Target, a bacterial DUF427 domain-containing protein: MRATFNGQTLAESDATVVVEGNHYFPPESVDWELLEATDTHTTCPWKGVASYWSVADAGPEAKDVAWAYPDPKDAAKEITNHVAFWRGVVVEP

Starting antibody Fv: VH: EVQLVESGGGLVKPGGSLKLSCAASGFTSDNYSISWVRQTPEKRLEWVAMINRTLGLTYYPDSVKGRFTISRDNAKNTLYLQMSSLRSEDTAMYYCARTYALRGFAYWGQGTLVTVSA VL: DIQMTQSPASQSASLGESVTITCLASQTVTNNLAWYQQKPGKSPQLLIYADSNLFDGVPSRFSGSGSGTKFSFKISSLQAEDFVSYYCQQRNLHRFTFGGGTKLEIK

In silico complex, binder last:
């Protein structure tokens, strides 16, 4: 699996975990240098609190395109700090 | 003013160990990813370690994996490179460099020399 | 792993001339190519990042171009202080690779 934004590879792994149709990339497979944390948080009843990242210096369409659960609830422990992508990020094999 | 100052280099025998320090000032080191980059006597530049800002994840090329360990002490604003099982090909000037958002090494220290020789 | 082949290894030129240095990547590099200058006895200094962006304070006679696997670095109107070494560098995910360097010598 590979996640790209405007031709830039943000993550690549053969070991993604699929939860609710989203590919969660292991944290070591993510190019954190291209990502900036934001103040956006959402809460899932069974996964916990998600934190969000934007692609750095890539404008408003790159805002909050990545999320992860740094301290998930027990049912989601397998995806701790794994990163999923949406919107303008292309996720494909 | 952003500054990185390396220290702890010296002469060491093959198989030995050495710990390098990188004192950071003008910024908080855990807000940035920091790398060690070495320059061999042949002037070849090689990246040898990185610790990222987000999770403190560490990364190494295969040439040093298992022998080198990067770490960060946030209270001292200092990075370390613990080197073990040193080989003659590890002889180099070791630089501490800051990587972030610019997709390159924007700030470098002056380097500290490591010589591995019998 | 992405290998970087930098050429030439050395180049002679005169003051006021222009020179071009090339780096070839073994795989496509997108917005992740940098160029460095290194003066004798000093650490490398960033000149160009993300393929073509000039780093703050770098004179406009320095430029970077290219995409995909072939990248060029140009110095226009060479000054005396430009006759030093230059390196390209790619990053991909969390790995970094440098070109072998180019030493620029005054003719």
């Amino acid at each position: 699996m590979r996640a790209t934004f405007n031709g830039q590879t943000l993550a690549e792994s053969d070991a993604t975990v699929v939860v609710e149709g989203n590919h969660y990339f292991p944290p070591e497979s993510v190019d954190w240098e291209l990502l900036e944390a934001t103040d956006t948080h959402t809460t899932c009843p069974w996964k916990g609190v998600a934190s969000y990242w934007s692609v750095a210096d890539a404008g408003p369409e790159a805002k909050d395109v990545a999320w992860a659960y740094p301290d998930p609830k027990d049912a989601a422990k397998e995806i701790t700090n794994h990163v999923a992508f949406w919107r303008g990020v292309v996720v494909e094999p | 003013e952003v500054q990185l100052v390396e220290s702890g280099g010296g002469l060491v025998k093959p198989g030995g160990s050495l710990k390098l320090s990188c004192a950071a000032s003008g910024f908080t080191s855990d807000n940035y990813s920091i790398s060690w980059v070495r320059q061999t006597p042949e002037k070849r530049l090689e990246w040898v370690a990185m610790i990222n800002r987000t999770l403190g994840l560490t990364y190494y090329p295969d040439s040093v994996k298992g022998r080198f360990t990067i770490s960060r002490d946030n209270a001292k604003n200092t990075l370390y490179l613990q080197m073990s099982s040193l080989r003659s090909e590890d002889t180099a000037m070791y630089y501490c460099a800051r990587t972030y958002a610019l997709r390159g090494f924007a700030y470098w220290g002056q380097g500290t020399l490591v010589t591995v020789s019998a | 792993d992405i290998q970087m082949t930098q050429s030439p290894a050395s180049q002679s030129a005169s003051l006021g001339e222009s020179v071009t240095i090339t780096c070839l990547a073994s795989q496509t590099v997108t917005n992740n190519l940098a160029w460095y200058q290194q003066k004798p006895g000093k650490s490398p200094q960033l000149l160009i990042y993300a393929d073509s962006n000039l780093f703050d304070g770098v004179p406009s006679r320095f430029s970077g171009s290219g995409s995909g696997t072939k990248f060029s670095f140009k110095i226009s109107s060479l000054q005396a202080e430009d006759f030093v070494s230059y390196y390209c560098q790619q990053r991909n995910l969390h790995r970094f690779t440098f070109g072998g360097g180019t030493k620029l010598e005054i003719k």

Binder residues carry H: (heavy chain) or L: (light chain) and are numbered sequentially along each chain; target residues have no prefix. The site comprised helical residues P27–S29 and W32–L34, strand residues Q8–E12, L35 and E36, and loop residues V30, D31 and N81. All structures and effects reported here came from computational prediction, and none was measured.

## Mutant 1: L:R91M

Our calculations indicated that L:R91M disfavored complex formation. In CDR-L3, the arginine had formed a salt bridge with D31 and packed against E33. Methionine only grazed D31, and packing by L:T30 on G7 and L:L93 on A11 also disappeared. A long but uncharged side chain apparently suited this acidic patch poorly.

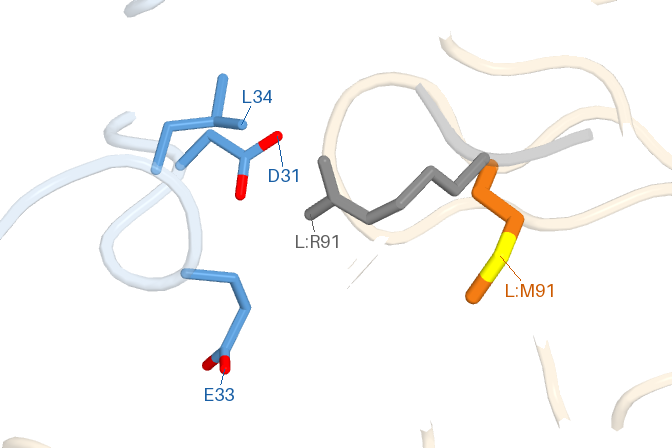
L:R91M near target D31, E33 and L34, with the old side chain gray, the new one orange and target residues blue. Only one of the repeated predictions is pictured each time, with dashes for its possible hydrogen bonds; the discussion ignores those that don't recur across predictions.

## Mutant 2: L:R91Y

The binder bearing L:R91Y was predicted to stick far worse than the running best. The model could not place it reliably. Tyrosine lacks the charge that paired with D31, and its rigid ring may also have fitted badly.

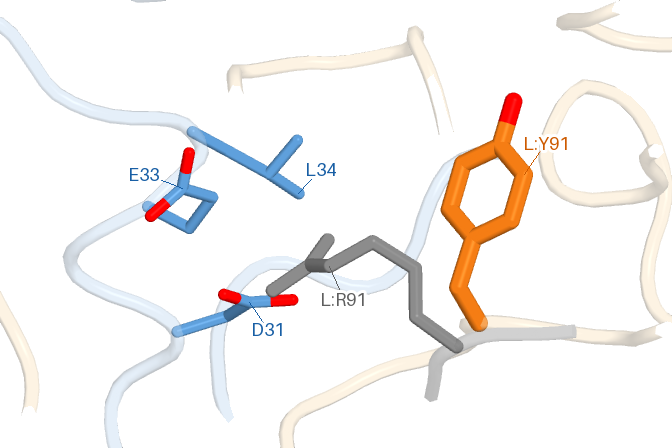
L:R91Y beside target D31, E33 and L34.

## Mutant 3: H:N52L and H:T99D

Together, H:N52L and H:T99D were expected to lower affinity sharply. H:N52 in CDR-H2 had brushed W32 and E33, and H:T99 in CDR-H3 had brushed E33. No dependable complex emerged. Aspartate may have repelled E33, or leucine crowded it, but the pair did not separate these possibilities.

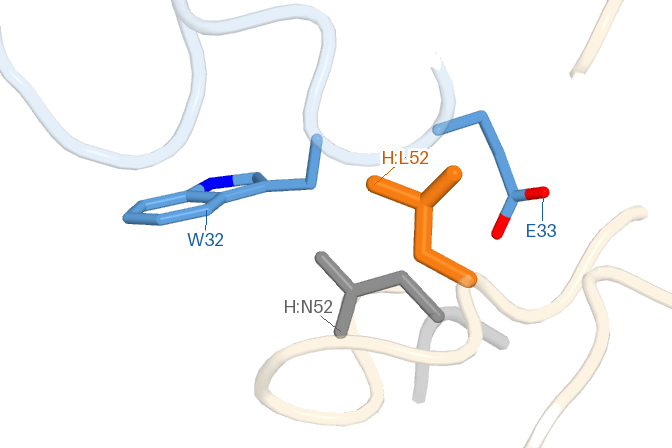
H:N52L beside target W32 and E33.

## Mutant 4: H:L55G and L:L93K

Following H:L55G and L:L93K, predicted affinity fell far below that of the running best. H:L55 in CDR-H2 had rested against W32 and N81, while L:L93 in CDR-L3 had packed on A11 and hydrogen-bonded through its backbone to D31. The mutant's placement was uncertain. Deleting one nonpolar side chain and charging the other could each have cost packing.

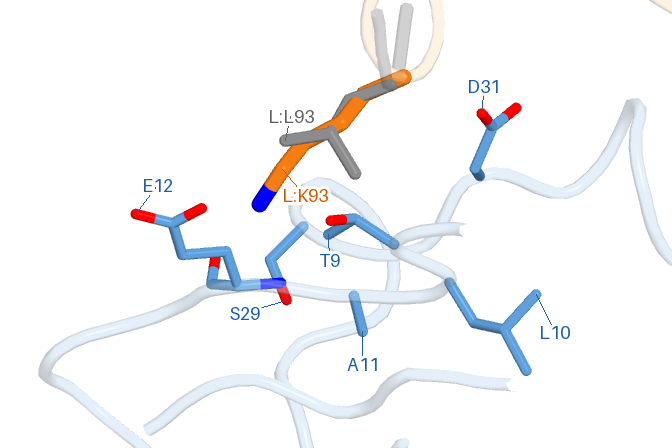
L:L93K overlaid on the earlier design's pose, near target T9–E12, S29 and D31.

## Mutant 5: H:R53G and L:R91P

Calculations indicated that H:R53G with L:R91P strongly disfavored complex formation, leaving no trustworthy pose. H:R53 in CDR-H2 had hydrogen-bonded to the L35 backbone, and L:R91 had paired with D31. The substitutions removed positive charge facing an acidic surface, and both may have altered loop shape.

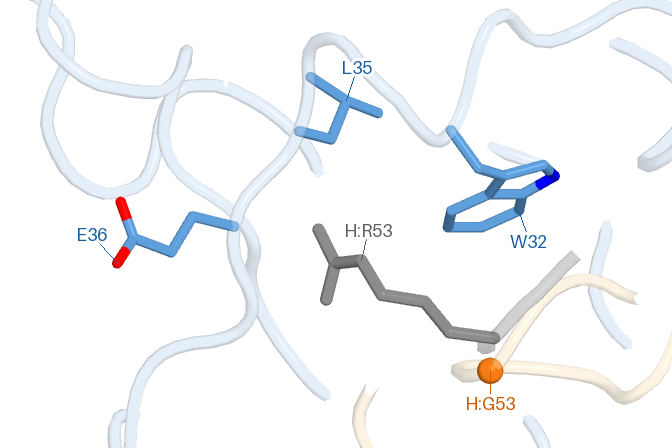
H:R53G beside target W32, L35 and E36.

## Mutant 6: H:L55Y and H:L57A

The binder carrying H:L55Y and H:L57A was modelled as sticking much less well than the running best. These CDR-H2 leucines had covered W32 and N81, and P27, respectively. Enlarging one while shortening the other may have spoiled the fit, though no reliable structure was available to show it.

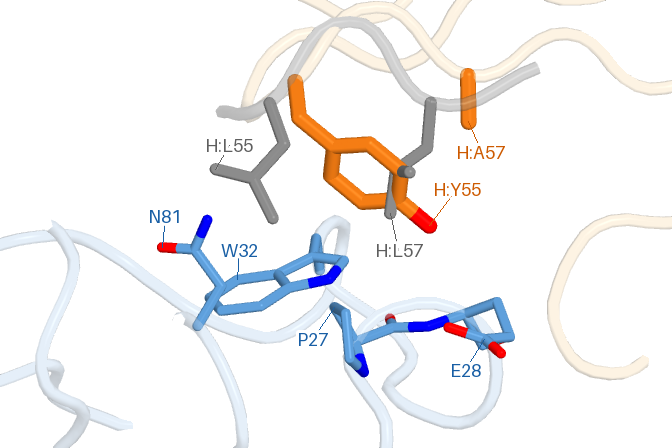
H:L55Y and H:L57A near target P27, E28, W32 and N81.

## Mutant 7: H:T99D and L:R91G

H:T99D combined with L:R91G was expected to reduce affinity greatly, and the binding arrangement was unresolved. The pair put a carboxylate near E33 and removed the salt-bridge partner of D31. Both changes made the binder more negative, plausibly a liability here.

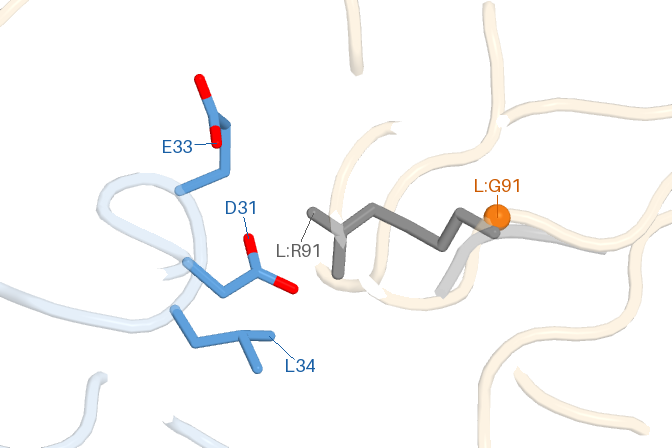
L:R91G beside target D31, E33 and L34.

## Mutant 8: H:R53K

After H:R53K, computed affinity stayed about level with the running best. Lysine kept the hydrogen bond to the L35 backbone, although H:Y59 stopped packing on E28. Another long, positive donor seemed sufficient. The substitution was not carried forward.

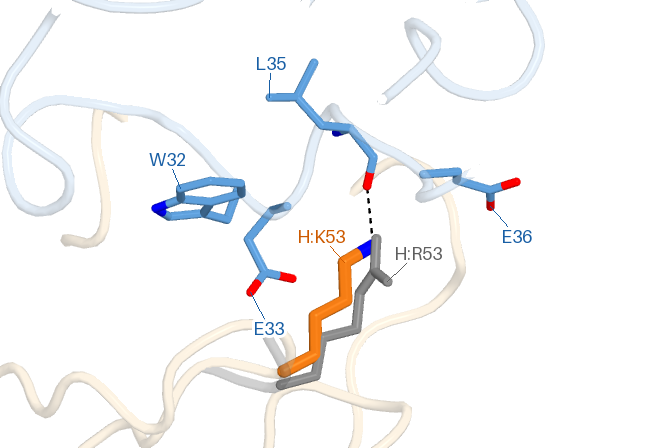
H:R53K beside target W32, E33, L35 and E36.

## Mutant 9: H:R103Q

Our calculations indicated that H:R103Q was roughly neutral toward complex formation. The CDR-H3 arginine had hydrogen-bonded to Q8 and packed on L34, whereas glutamine made no lasting contact. Other residues may have compensated: L:N32 bonded to Q8, H:L102 packed on L34, and the H:A101 backbone bonded to E33. The substitution was not kept.

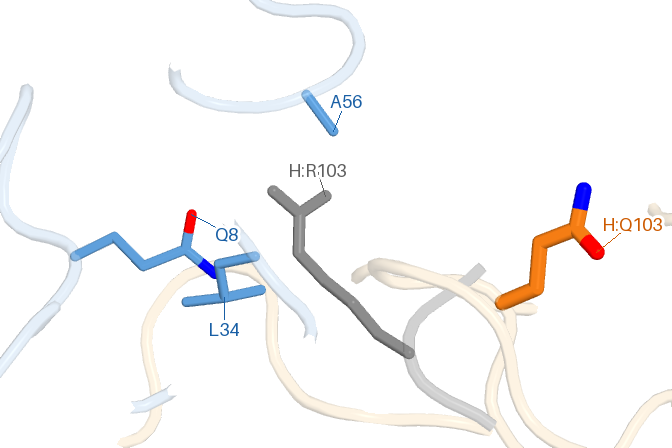
H:R103Q near target Q8, L34 and A56.

## Mutant 10: L:N31V

The binder bearing L:N31V was predicted to stick about as well as the running best. Both asparagine and valine at this CDR-L1 position only skimmed Q8, which probably explained the tolerance. The new contacts of mutant 9 appeared again, and H:Y59 lost its packing on E28. The starting design remained the running best.

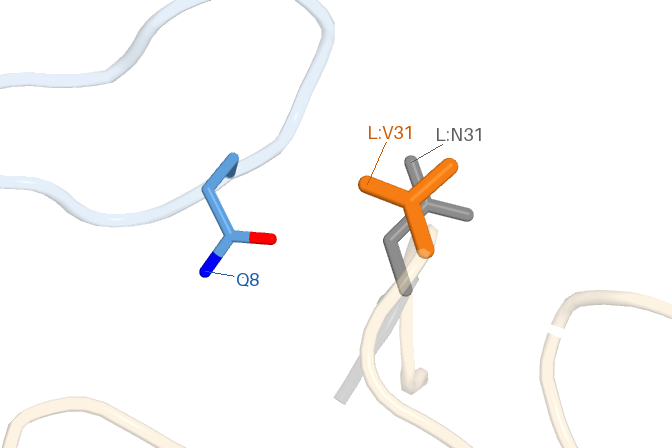
L:N31V beside target Q8.

## Mutant 11: H:L55A and L:L93W

H:L55A with L:L93W was expected to weaken binding severely, and no credible pose resulted. Alanine offered less surface to W32 and N81 than leucine had, and tryptophan may have been too bulky beside A11. As in mutant 4, either position could have been responsible.

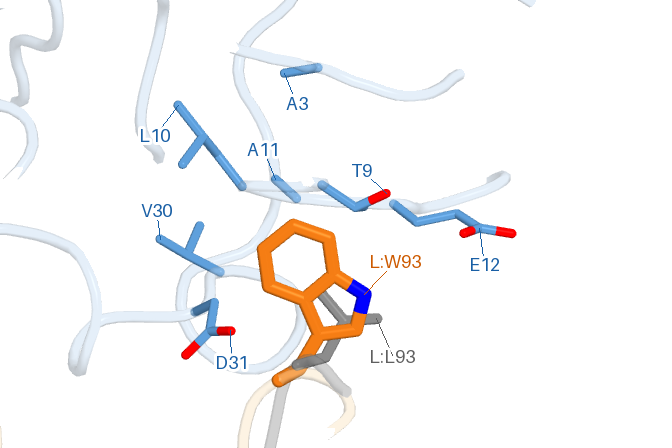
L:L93W overlaid on the earlier design's pose, near target A3, T9–E12, V30 and D31.

## Mutant 12: H:N52S and H:A101G

Following H:N52S and H:A101G, predicted affinity rose above that of the running best. Serine still brushed W32 but, unlike asparagine, no longer reached E33. In CDR-H3, alanine had grazed D57, whereas glycine made a backbone hydrogen bond to E33. H:R53 gained a bond to the E33 backbone, H:Y100 packed on E36 and H:L102 on L34, while H:Y59 left E28.

Smaller residues may have let the loops settle around E33. Neither substitution was tested alone, however, and alanine had made the same backbone bond in mutants 9 and 10 without benefit. This mutant became the running best.

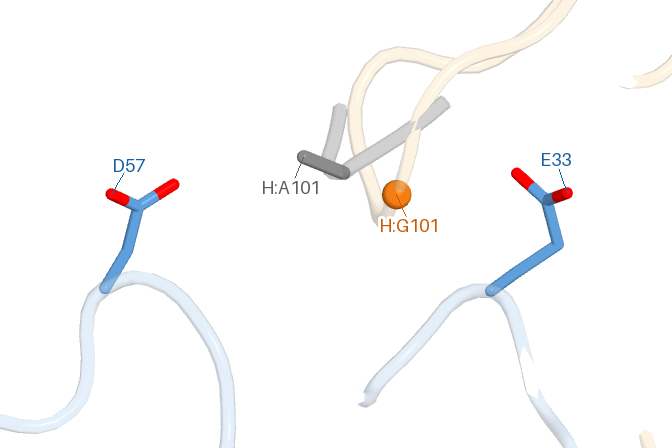
H:A101G near target E33 and D57.

## Mutant 13: H:L55S and L:R91H

Calculations indicated that H:L55S with L:R91H heavily disfavored complex formation, with no reliable placement. In the running best, H:L55 packed on N81 and L:R91 paired with D31. Serine is small and polar, and histidine is shorter than arginine and mostly uncharged, so both interactions may have suffered.

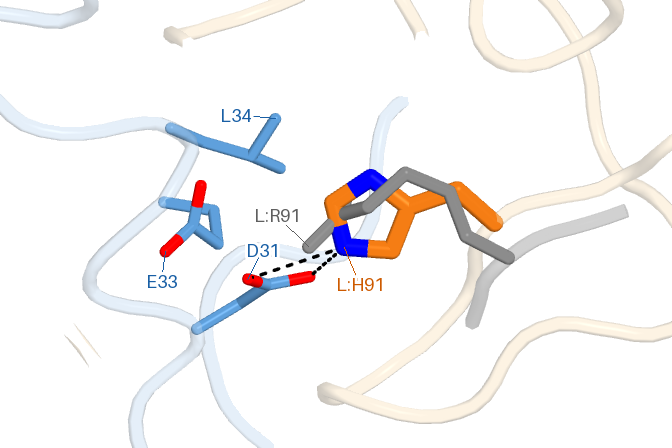
L:R91H beside target D31, E33 and L34.

## Mutant 14: L:T30N

The binder with L:T30N was modelled as sticking about as well as the running best. In CDR-L1, asparagine preserved threonine's hydrogen bond to the G7 backbone and traded packing on G7 and Q8 for a backbone bond to Q8. The exchange appeared even and was not retained.

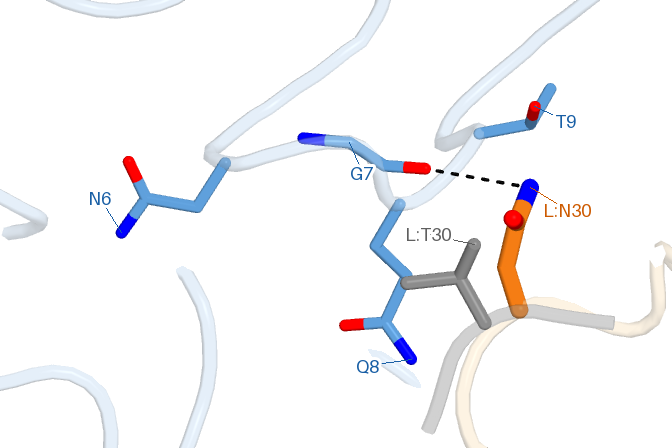
L:T30N beside target N6, G7, Q8 and T9.

## Mutant 15: H:S33N

H:S33N was expected to lower affinity. Asparagine in CDR-H1 hydrogen-bonded to E33 as serine had, but packing was lost between H:Y100 and E36, L:T30 and Q8, and L:H94 and D31. The larger side chain may have kept its bond by nudging the binder out of position.

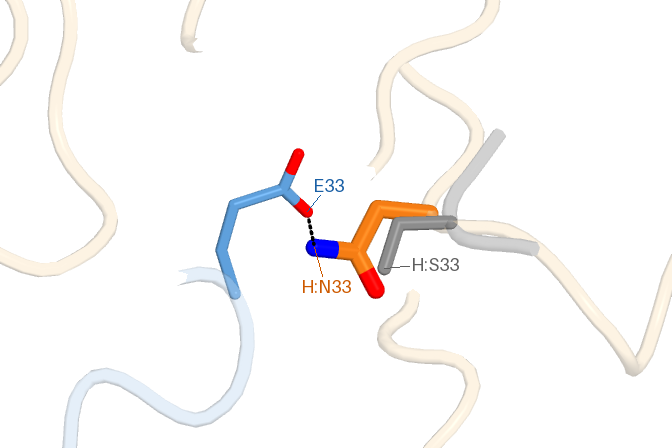
H:S33N beside target E33.

## Mutant 16: L:R91G

After L:R91G, computed affinity dropped far below that of the running best, and the complex could not be modelled with confidence. Glycine left no side chain to pair with D31. Together with the methionine and tyrosine mutants, this suggested that the positive charge mattered, though added loop flexibility may have contributed.

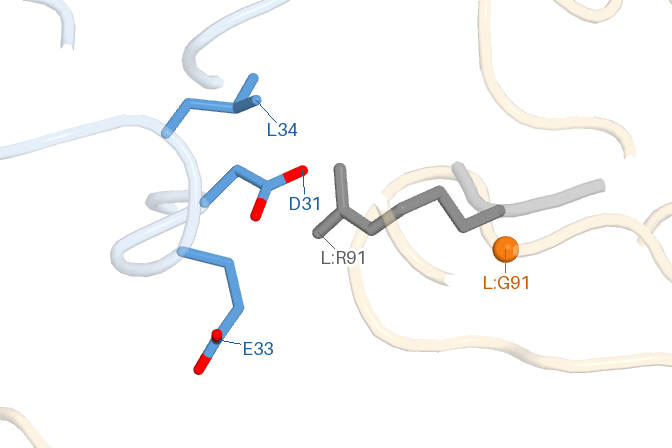
L:R91G near target D31, E33 and L34.

## Mutant 17: L:H94N

Our calculations indicated that L:H94N favored complex formation. In the running best, this CDR-L3 histidine had hydrogen-bonded to the V30 backbone and packed on D31. Asparagine kept the bond without the packing. H:Y59 returned to E28, while L:T30 lost its contacts with G7 and Q8. A compact amide may have fitted better, but these mixed changes did not clearly explain the gain. The substitution was carried forward.

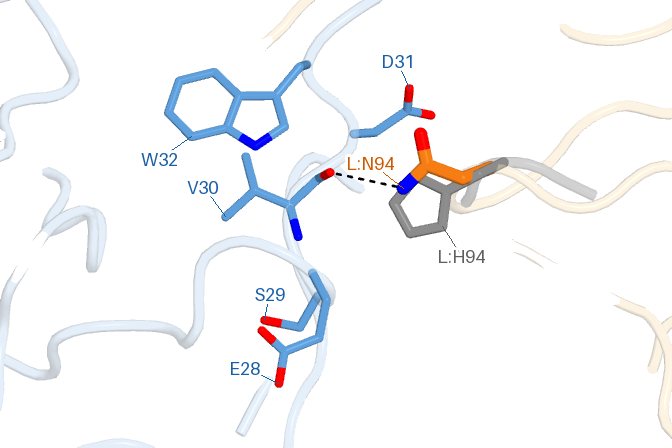
L:H94N beside target E28–W32.

## What the target wants from a binder

Mutant 17 was the overall best. It combined H:N52S, H:A101G and L:H94N, and was predicted to bind far better than the starting design, with a confidently modelled interface.

Final design: VH: EVQLVESGGGLVKPGGSLKLSCAASGFTSDNYSISWVRQTPEKRLEWVAMISRTLGLTYYPDSVKGRFTISRDNAKNTLYLQMSSLRSEDTAMYYCARTYGLRGFAYWGQGTLVTVSA VL: DIQMTQSPASQSASLGESVTITCLASQTVTNNLAWYQQKPGKSPQLLIYADSNLFDGVPSRFSGSGSGTKFSFKISSLQAEDFVSYYCQQRNLNRFTFGGGTKLEIK

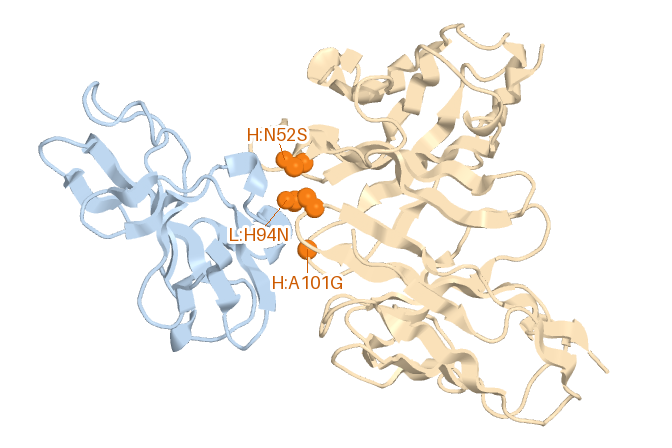
The final complex, with the target pale blue, the binder pale orange and side chains differing from the start as orange spheres.

The predictions favored positive charge and hydrogen-bond donors facing the target's acidic residues. The clearest requirement was arginine at L:91, paired with D31. In the final model, E33 formed a salt bridge with H:R53, where lysine had earlier been tolerated, and accepted hydrogen bonds from H:S33 and the H:G101 backbone. Small residues were favored nearby: serine at H:33, and serine at H:52 jointly with glycine at H:101. Asparagine suited L:94, bonding to the V30 backbone.

Around these polar contacts, leucines supplied packing: H:L55 on N81, H:L57 on P27, H:L102 on L34, and L:L93 on T9, A11 and E12. H:T54 lay against W32, while H:Y59 and H:Y100 hydrogen-bonded to the E28 backbone and E36, respectively. Positions L:30, L:31 and H:103 each tolerated the substitution tried.

The predictions argued against replacing L:R91 or enlarging H:S33. They also discouraged aspartate at H:99 and changes to the leucines at H:55, H:57 and L:93, though that evidence came only from double mutants.